The target is an archaeal HypC/HybG/HupF family hydrogenase formation chaperone.

Target sequence: MKQINAKHLTPHDSGKRIMEQMTPEQYFLRYSFPCAHVLLEMGSIDEKKFEELRQNVLNNKQMDRGELMIIFPSAFRRISEVATKMKKDIWDLDVIKKYFFEQHNDYIEKRDGNYKQFGSHFCDFCKVYKGKVIGKEEDILIVQYGERVRNVLSDILPDAEIGDDVTIHQGFAVEKLE

Starting binder: MTKKQVKKLLKVLKKQTENGVYASLDIVNRAQGNKDLYVYYEKGVLEVNYKGKIYPYHDDEEIIKAIDEAIKILEEL

This is the structural model for those sequences.
């Protein structure tokens, strides 16, 4: 297994964030994966594709840029707007991060595009928030963000533990923060 | 979310309610693509939306019963 282990993979896992090593494609997929649950329920992707996306997040697999753009067209329309304002390429990691951490919630708040069809509590549920894990029961994390607490799945962040700072998006813990 | 994942979240919420936890909680509603059943909990109020009708519950004992019923409905879907 380890022949390739990227040799420096784990000796520093005491505090190093794995996300610092991700490509823009990997980073995008991690943050967009919670939206794939909605796509599955709408019938836009099937269960086979959904599981493929989940495994790609968990294994940090590189995905084709064209395929990501086909699966998540609304996100890339918005990312293109962000990229234009920043005068950078849409696949610049700074653009992807700015979209998810700074602009995403604003698009939801103004009911951009597909968010027009959703009620206020689902739109709030779709926002990205930073929080702290305050409880864990099996594969469910209890995350506090501000004065609120949410039950989320650890599907794509299985190593999250009580005390960790994380981001949440819909019903998922997405990234462990420093 | 899968049916299995939603069921797990409902069971955790039930356990929290049984233990008198009064923190505000957001649980995952089933996506709006599943029009048969949605569950929303915040600030001590559970809302179950089943076949387009919204059923609010404000009392912990009623909330516990409603969660059990939502799990039964979910298992039938």
């Amino acid at each position: 297994m380890k022949q390739i282990n990227a040799k420096h993979l784990t000796p520093h896992d005491s505090g190093k964030r794995i996300m610092e090593q991700m490509t823009p494609e990997q980073y995008f997929l991690r943050y967009s994966f919670p939206c794939a649950h909605v796509l599955l329920e709408m019938g836009s992707i099937d269960e086979k594709k959904f599981e493929e996306l989940r495994q790609n997040v968990l294994n940090n697999k590189q995905m084709d840029r064209g395929e990501l753009m086909i699966i998540f067209p609304s996100a890339f329309r918005r990312i293109s707007e962000v990229a234009t304002k920043m005068k950078k390429d849409i696949w610049d990691l700074d653009v992807i991060k700015k979209y998810f951490f700074e602009q995403h919630n604003d698009y939801i708040e103004k009911r951009d595009g597909n968010y027009k069809q959703f009620g206020s509590h689902f739109c709030d549920f779709c926002k990205v928030y930073k929080g702290k894990v305050i409880g864990k029961e099996e594969d469910i994390l209890i995350v506090q963000y501000g004065e609120r607490v949410r039950n989320v799945l650890s599907d794509i962040l299985p190593d999250a533990e009580i005390g960790d700072d994380v981001t949440i998006h819909q019903g998922f813990a997405v990234e462990k923060l420093e | 979310m899968t049916k299995k994942q939603v069921k797990k979240l409902l069971k955790v919420l039930k356990k929290q309610t049984e233990n008198g936890v009064y923190a505000s909680l957001d649980i995952v509603n089933r996506a709006q693509g599943n029009k048969d059943l949605y569950v929303y909990y915040e600030k001590g109020v559970l809302e179950v939306n089943y076949k387009g009708k919204i059923y609010p519950y404000h009392d912990d004992e009623e909330i516990i019963k409603a969660i059990d019923e939502a799990i039964k409905i979910l298992e039938e879907l």

All structures and binding outcomes here are computed predictions, not measurements.

## Step 1

The binder receives p.Lys8Tyr, p.Gln16Asn, p.Leu25Arg and p.Ala31Glu. Lys8 pairs with target Asp139, Gln16 and the Ala31 backbone hydrogen-bond to target Asn151 and Glu41 respectively, and Leu25 makes little contact. The variant is predicted to bind far worse. It has no reliable pose, and no single substitution can be blamed.

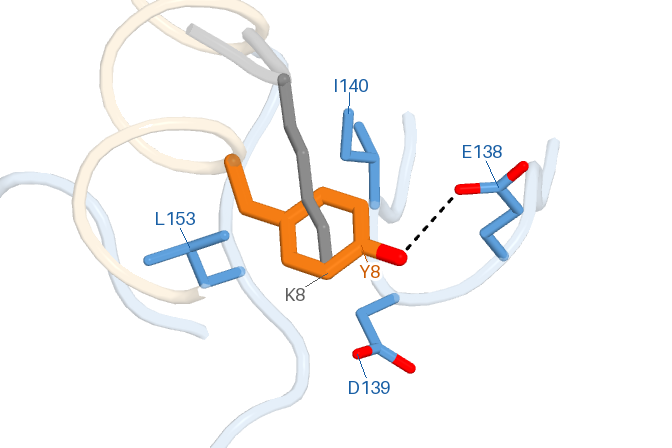
Substitution p.Lys8Tyr near target Asp139 and Ile140, with the old side chain gray, the new orange and target residues blue. Each close-up shows one of several predicted models, with close polar atoms joined by dashes; the text goes by what most predictions agree on, which may be fewer bonds.

## Step 2

Next come p.Leu9Gly, p.Val12Ser, p.Arg30Lys and p.Glu42Lys. Leu9 and Val12, on the binder's first helix, cover target Ile140; Arg30 grazes target Glu41, and Glu42 pairs with target Arg148. This is computed to be very unfavorable. No dependable pose emerges, but stripping hydrophobic side chains and putting glycine in a helix are plausible costs.

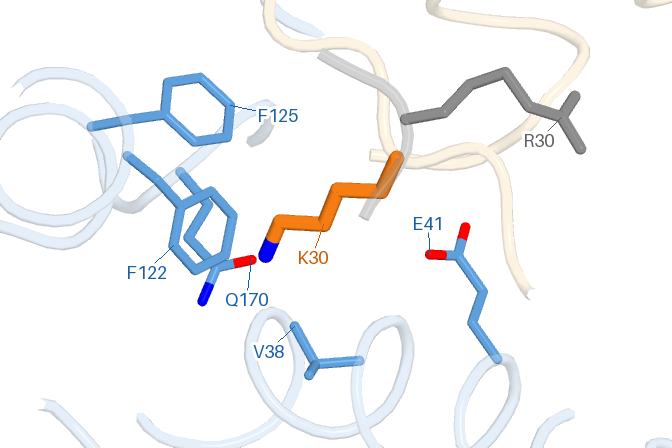
Substitution p.Arg30Lys, overlaid on the earlier pose, near target Glu41 and Phe122.

## Step 3

On the binder's first strand, p.Asp26Tyr replaces a carboxylate that engages target Tyr145, Arg148 and Arg150 but lies near the like-charged Asp124. Predicted to bind better, it becomes the baseline. The ring lies against target His121, Phe122 and Phe125, suggesting that aromatic packing and relief of repulsion outweigh the lost salt bridges.

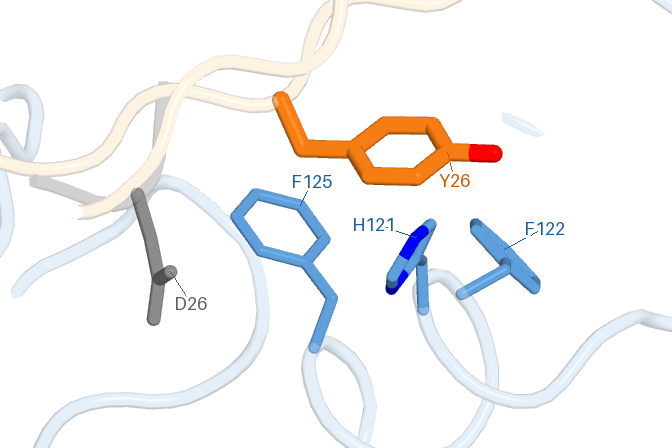
Substitution p.Asp26Tyr in the new pose, beside target His121, Phe122 and Phe125.

## Step 4

This step combines p.Lys8Arg, p.Leu9Met, p.Val12Phe and p.Asn34Gly. The three helix residues touch target Ile140, Lys8 also pairs with target Glu138 and Asp139, and loop residue Asn34 has no stable partner. The set is computed to be favorable and is kept. Met9 spans target Ile140 and Asn151 through Leu153, while Phe12 extends to target Glu137 and Ile142. Fuller coverage of these strands probably helps.

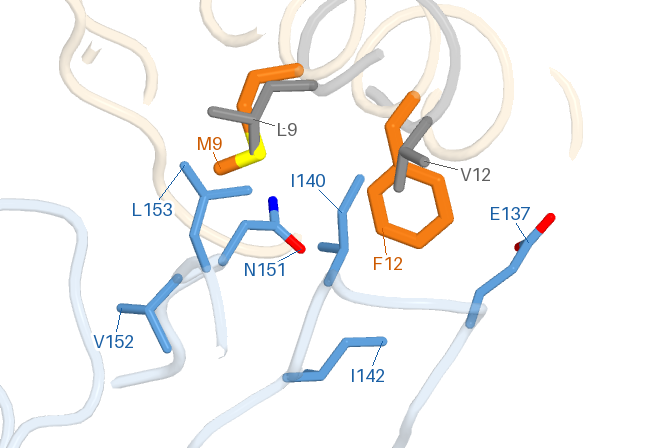
Substitutions p.Leu9Met and p.Val12Phe with target Ile140, Ile142 and Leu153.

## Step 5

Here p.Arg8Pro and p.Phe12Trp alter helix residues facing target Asp139 and Ile140, while p.Tyr40Arg and p.Glu42Ile alter second-strand partners of target His121 and Arg148. The result is predicted to bind much worse. There is no trustworthy pose to inspect, though proline may well disrupt the helix.

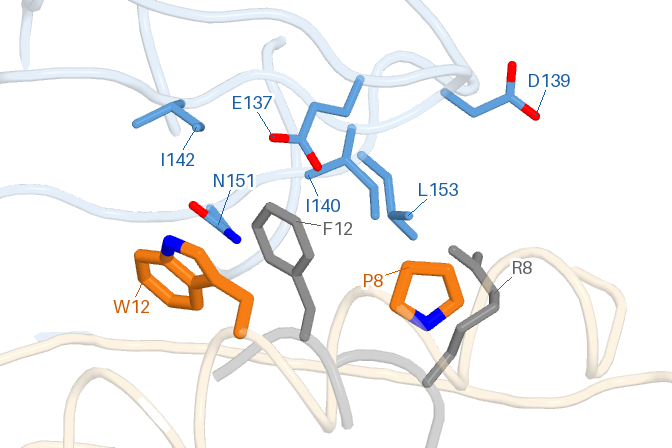
Substitutions p.Phe12Trp and p.Arg8Pro near target Asp139, Ile140 and Ile142.

## Step 6

Substitution p.Ser24Tyr changes a binder loop residue that hydrogen-bonds to the backbone of target Val149 and Asn151. Predicted binding is about the same, so the baseline stays. Tyrosine only brushes those residues, and the contacts do not explain why losing the bonds is tolerated.

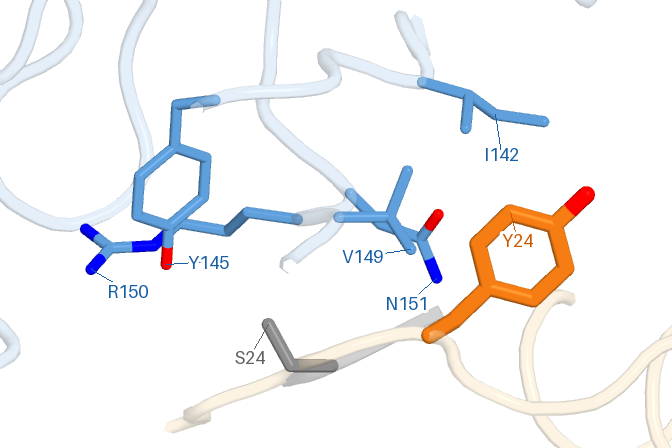
Substitution p.Ser24Tyr beside target Val149 and Asn151.

## Step 7

Now p.Ser24Phe joins p.Tyr26Lys, p.Arg30Phe and p.Tyr40Phe. Ser24 bonds to the target strand, Tyr26 and Tyr40 share target His121, and Arg30 is peripheral. The combination is computed to be roughly neutral and is set aside. In a shifted pose, Lys26 pairs with target Asp124, while Phe30 and Phe40 reach target Phe122, perhaps compensating for the ring lost at binder position 26.

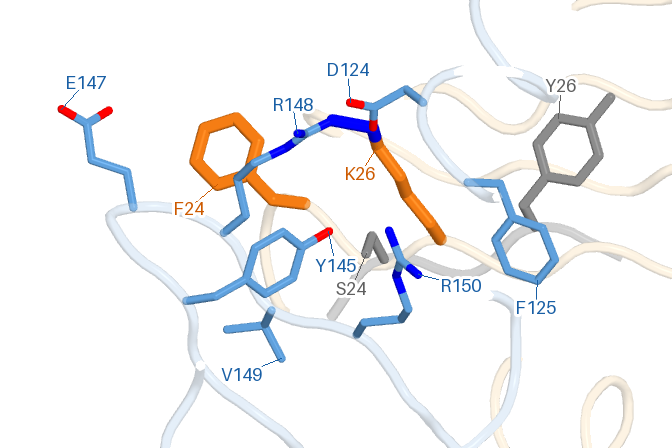
Substitutions p.Tyr26Lys and p.Ser24Phe with target Asp124, Arg148 and Val149.

## Step 8

The strand substitutions p.Val28Pro and p.Tyr40Met replace residues resting on target Phe122 and His121, respectively. Predicted binding hardly moves, and neither is kept. The binder repositions, with Pro28 against target His37 and Met40 across target His121, Phe122 and Phe125. That patch apparently accepts a flexible hydrophobic chain too.

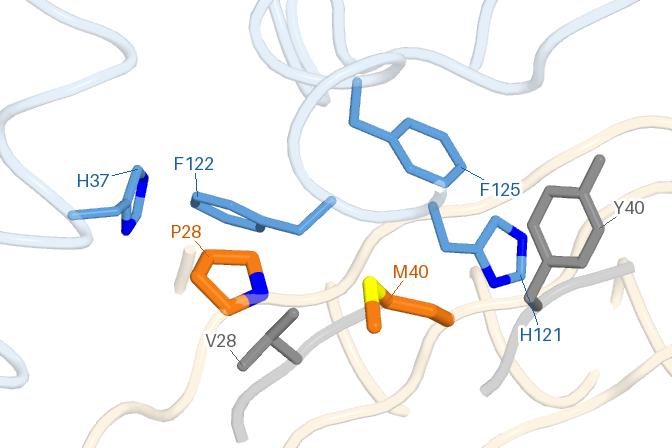
Substitutions p.Tyr40Met and p.Val28Pro with target His37, His121 and Phe122.

## Step 9

Alone, p.Met9Leu reverts the helix residue lying across target Ile140 and Asn151 through Leu153. The computed effect is negligible, and Met9 stays. Leucine misses target Val152 but retains the rest, so either hydrophobic side chain seems adequate here.

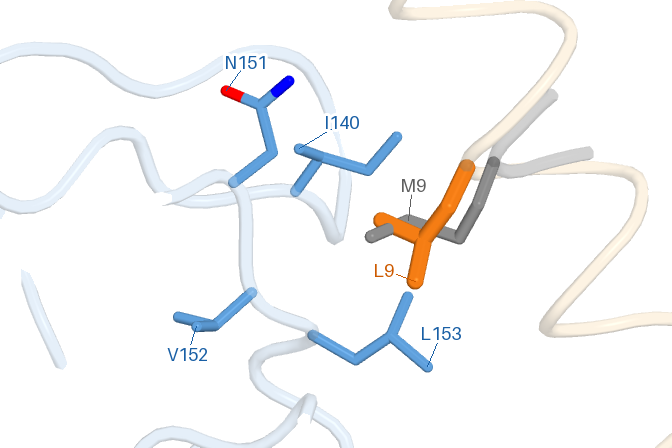
Substitution p.Met9Leu against target Ile140, Val152 and Leu153.

## Step 10

The same p.Met9Leu now accompanies p.Phe12Val, p.Arg30Tyr and p.Gly34Ser. Phe12 covers target Glu137, Ile140, Ile142 and Asn151, whereas Arg30 and Gly34 make little or no contact. This variant is predicted to bind worse. The pose moves, and Val12 reaches only target Ile140. Since Leu9 alone is tolerated, reduced coverage at binder position 12 is a reasonable suspect, though it is not isolated.

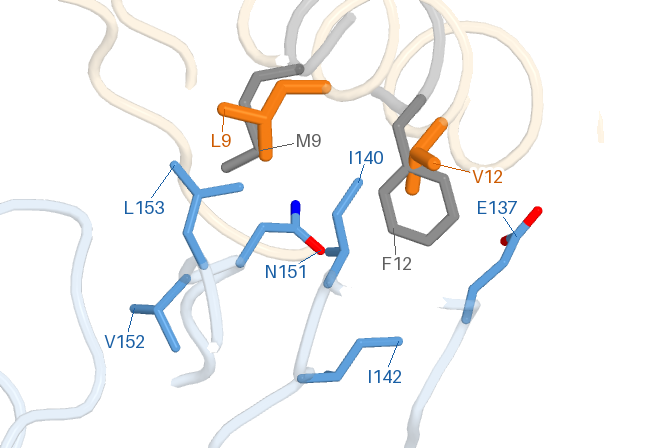
Substitutions p.Met9Leu and p.Phe12Val with target Ile140, Ile142 and Asn151.

## Step 11

This step makes p.Ala23Leu, p.Tyr26Lys, p.Arg30Phe and p.Tyr40Asn. Ala23 contacts target Val149 and Asn151, both tyrosines meet the target's aromatic patch, and Arg30 skims its edge. The set is computed to be strongly unfavorable. Asn40 hydrogen-bonds to target His121, but the binder shifts and Ser24 loses its bonds to the target backbone. Lys26 and Phe30 are tolerated in step 7, so the accompanying substitutions probably matter.

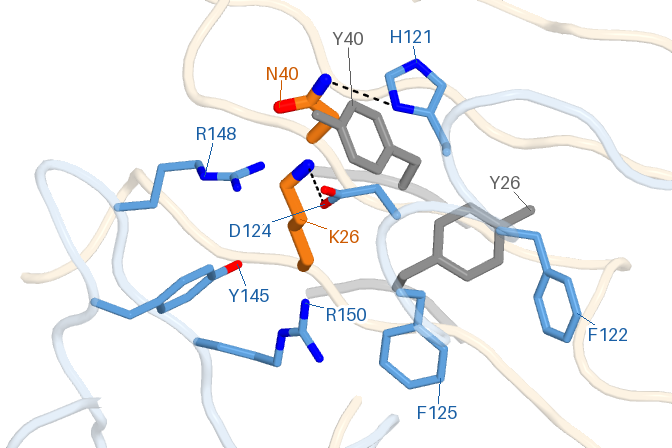
Substitutions p.Tyr26Lys and p.Tyr40Asn near target His121, Phe122 and Asp124.

## Step 12

By itself, p.Arg30Lys changes a strand residue only loosely touching target Val38, Glu41, Phe118 and Phe122. Predicted binding is essentially unchanged, and Arg30 remains. Lysine settles against target Glu41, apparently to little advantage at this margin of the interface.

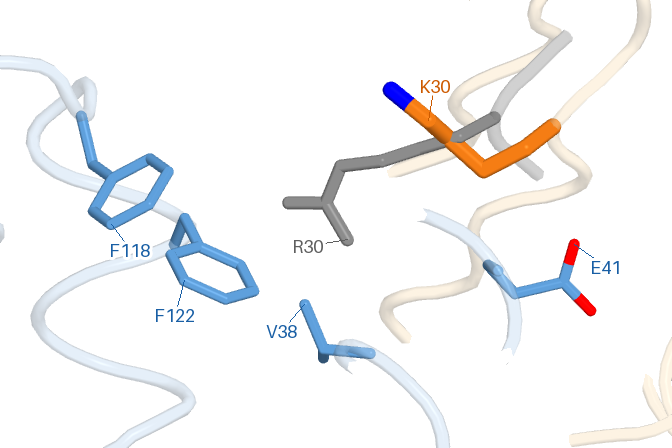
Substitution p.Arg30Lys among target Val38, Glu41, Phe118 and Phe122.

## Step 13

The binder helix takes p.Phe12Leu, p.Leu13Arg and p.Gln16Val, and the second strand p.Glu42Tyr. Phe12 rests on target Asn151, which Leu13 grazes and Gln16 hydrogen-bonds; Glu42 pairs with target Arg148. The design is predicted to bind far worse. It cannot be placed reliably, so a combined loss of packing and polar contacts is only a guess.

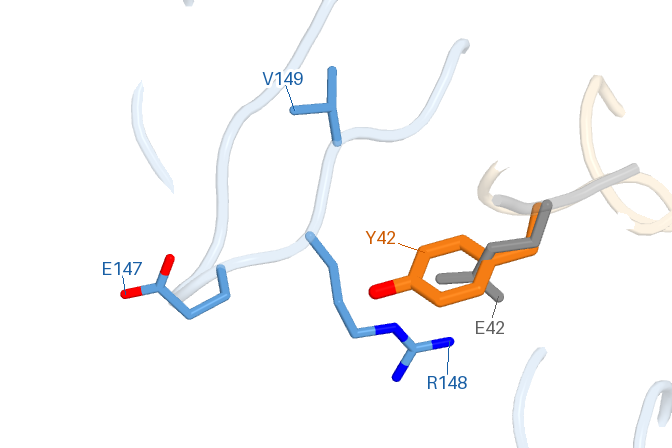
Substitution p.Glu42Tyr, overlaid on the earlier pose, near target Arg148.

## Step 14

Together come p.Gln16Met, p.Ala23Val, p.Leu25Pro and p.Tyr26Gln. Gln16 and the Ala23 backbone bond to target Asn151, Leu25 brushes it, and Tyr26 covers the target's aromatic patch. The change is computed to be highly unfavorable. None of the new residues makes substantial contact, and Ser24 loses its backbone pairing with target Val149. Proline may distort the loop, compounding the loss of the ring.

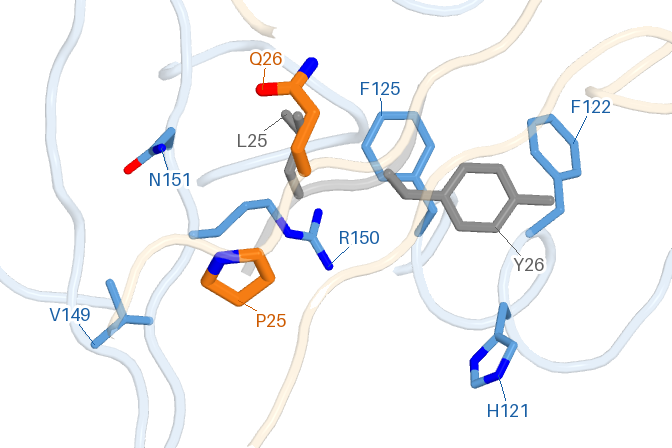
Substitutions p.Tyr26Gln and p.Leu25Pro near target Phe122, Val149 and Asn151.

## Step 15

The next set is p.Arg8Ala, p.Phe12Asn, p.Ala23Leu and p.Tyr26Leu. Arg8 pairs with target Asp139, Phe12 and Ala23 lie on the target strands, and Tyr26 sits on the aromatic patch. The variant is predicted to bind better, and all four carry forward.

The pose shifts, leaving Ala8 and Leu26 with little contact. Target Asn151 now hydrogen-bonds to binder Asn12 and the Met9 backbone, with binder Leu23 packed against it. An amide can both donate and accept hydrogen bonds, and satisfying this one may repay the lost aromatic contacts.

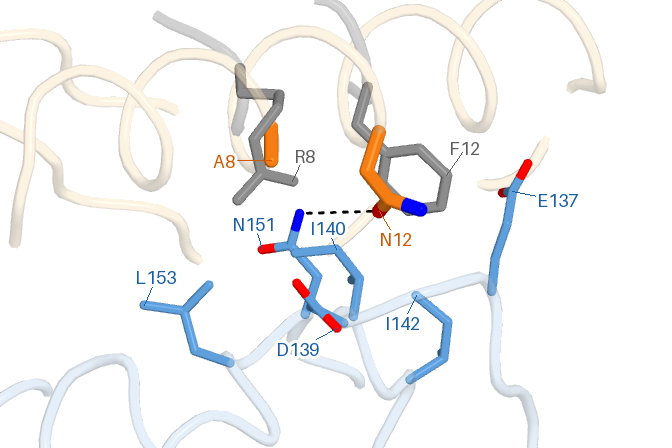
Substitutions p.Phe12Asn and p.Arg8Ala with target Asp139, Ile140 and Asn151.

## Step 16

Substitutions p.Leu26Phe and p.Glu42Asp replace strand residues that now merely graze target Asn151 and His121, respectively. Computed to be favorable, the pair enters the baseline. Phe26 packs against target Asn151, while Asp42 has no lasting contact. Binder Leu23 gains target Val149, and binder Leu25 gains target His121 and Asp124, so the benefit may come from a better-seated loop.

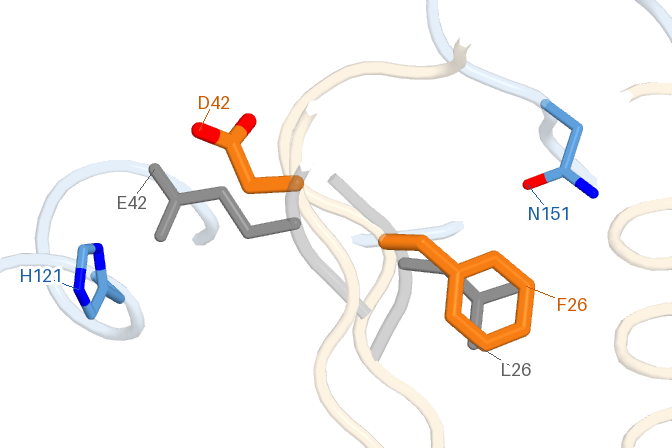
Substitutions p.Leu26Phe and p.Glu42Asp with target His121 and Asn151.

## Step 17

Here p.Met1Ile is paired with p.Lys15His. Met1 nestles against target Leu153, Gly171 and Phe172, its backbone bonded to target His37, while Lys15 forms a salt bridge with target Glu137. This is predicted to bind much worse, with no credible pose. Branched isoleucine may fit poorly, or the shorter, mostly neutral histidine may forfeit the salt bridge.

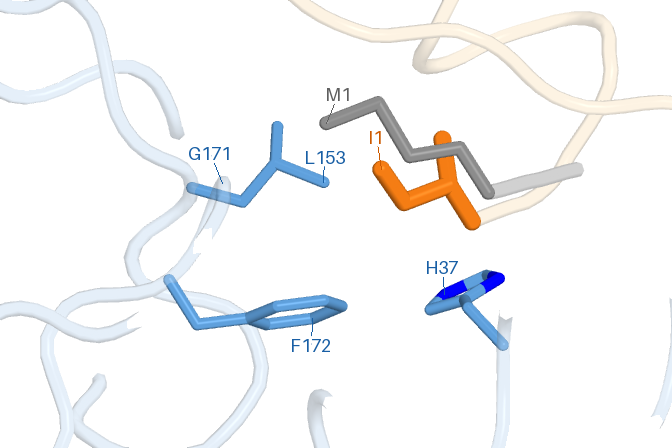
Substitution p.Met1Ile near target His37, Leu153, Gly171 and Phe172.

## Step 18

The single substitution p.Asn12Val replaces a helix residue that touches target Ile140 and hydrogen-bonds to target Asn151. It is computed to be very unfavorable. Valine keeps the Ile140 contact, but binder positions 9 and 12 both lose their bonds to target Asn151, although Gln16 regains one. In this pose, the amide seems to matter more than added hydrophobicity.

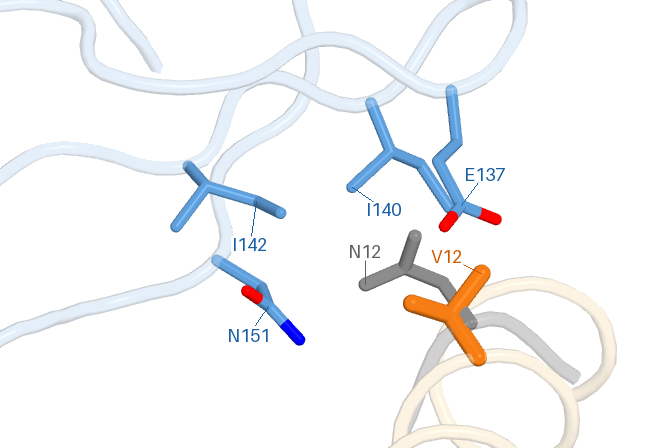
Substitution p.Asn12Val beside target Ile140 and Asn151.

## The final design

The best design is that of step 16, predicted to bind far better than the start, with a confidently modelled interface. It carries p.Lys8Ala, p.Leu9Met, p.Val12Asn, p.Ala23Leu, p.Asp26Phe, p.Asn34Gly and p.Glu42Asp.

Final binder: MTKKQVKAMLKNLKKQTENGVYLSLFIVNRAQGGKDLYVYYDKGVLEVNYKGKIYPYHDDEEIIKAIDEAIKILEEL

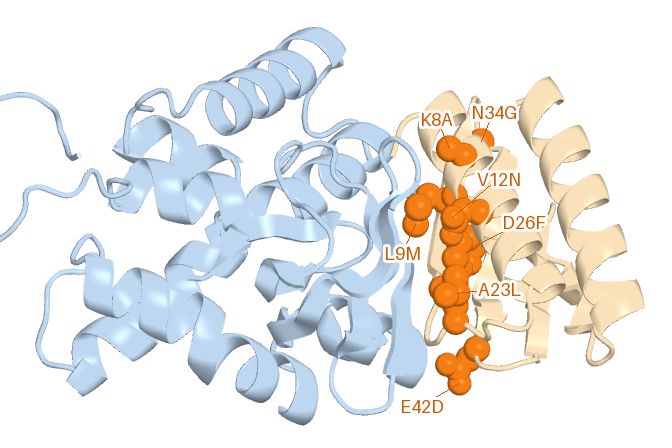
The final complex, with the target pale blue, the binder pale orange and side chains that differ from the start as orange spheres.

The predictions favor a binder that offers target Asn151 hydrogen bonds and surrounds it with packing: an amide at binder position 12, methionine at 9 (leucine suffices in an earlier pose), leucine at 23 and a ring at 26. Binder Ser24 pairs with the backbone of target Val149, while binder Leu25, Ile27 and Tyr40 cover the patch of target His121, Phe122 and Phe125. Keeping binder Met1 against target Phe172 together with Lys15 opposite target Glu137 is also favored.

Binder position 30 appears tolerant, and the final pose does without salt bridges from positions 8, 26 and 42. The clearest thing to avoid is valine in place of Asn12. Glycine or proline in the first helix and proline at loop position 25 also look risky, though they appear only alongside other substitutions.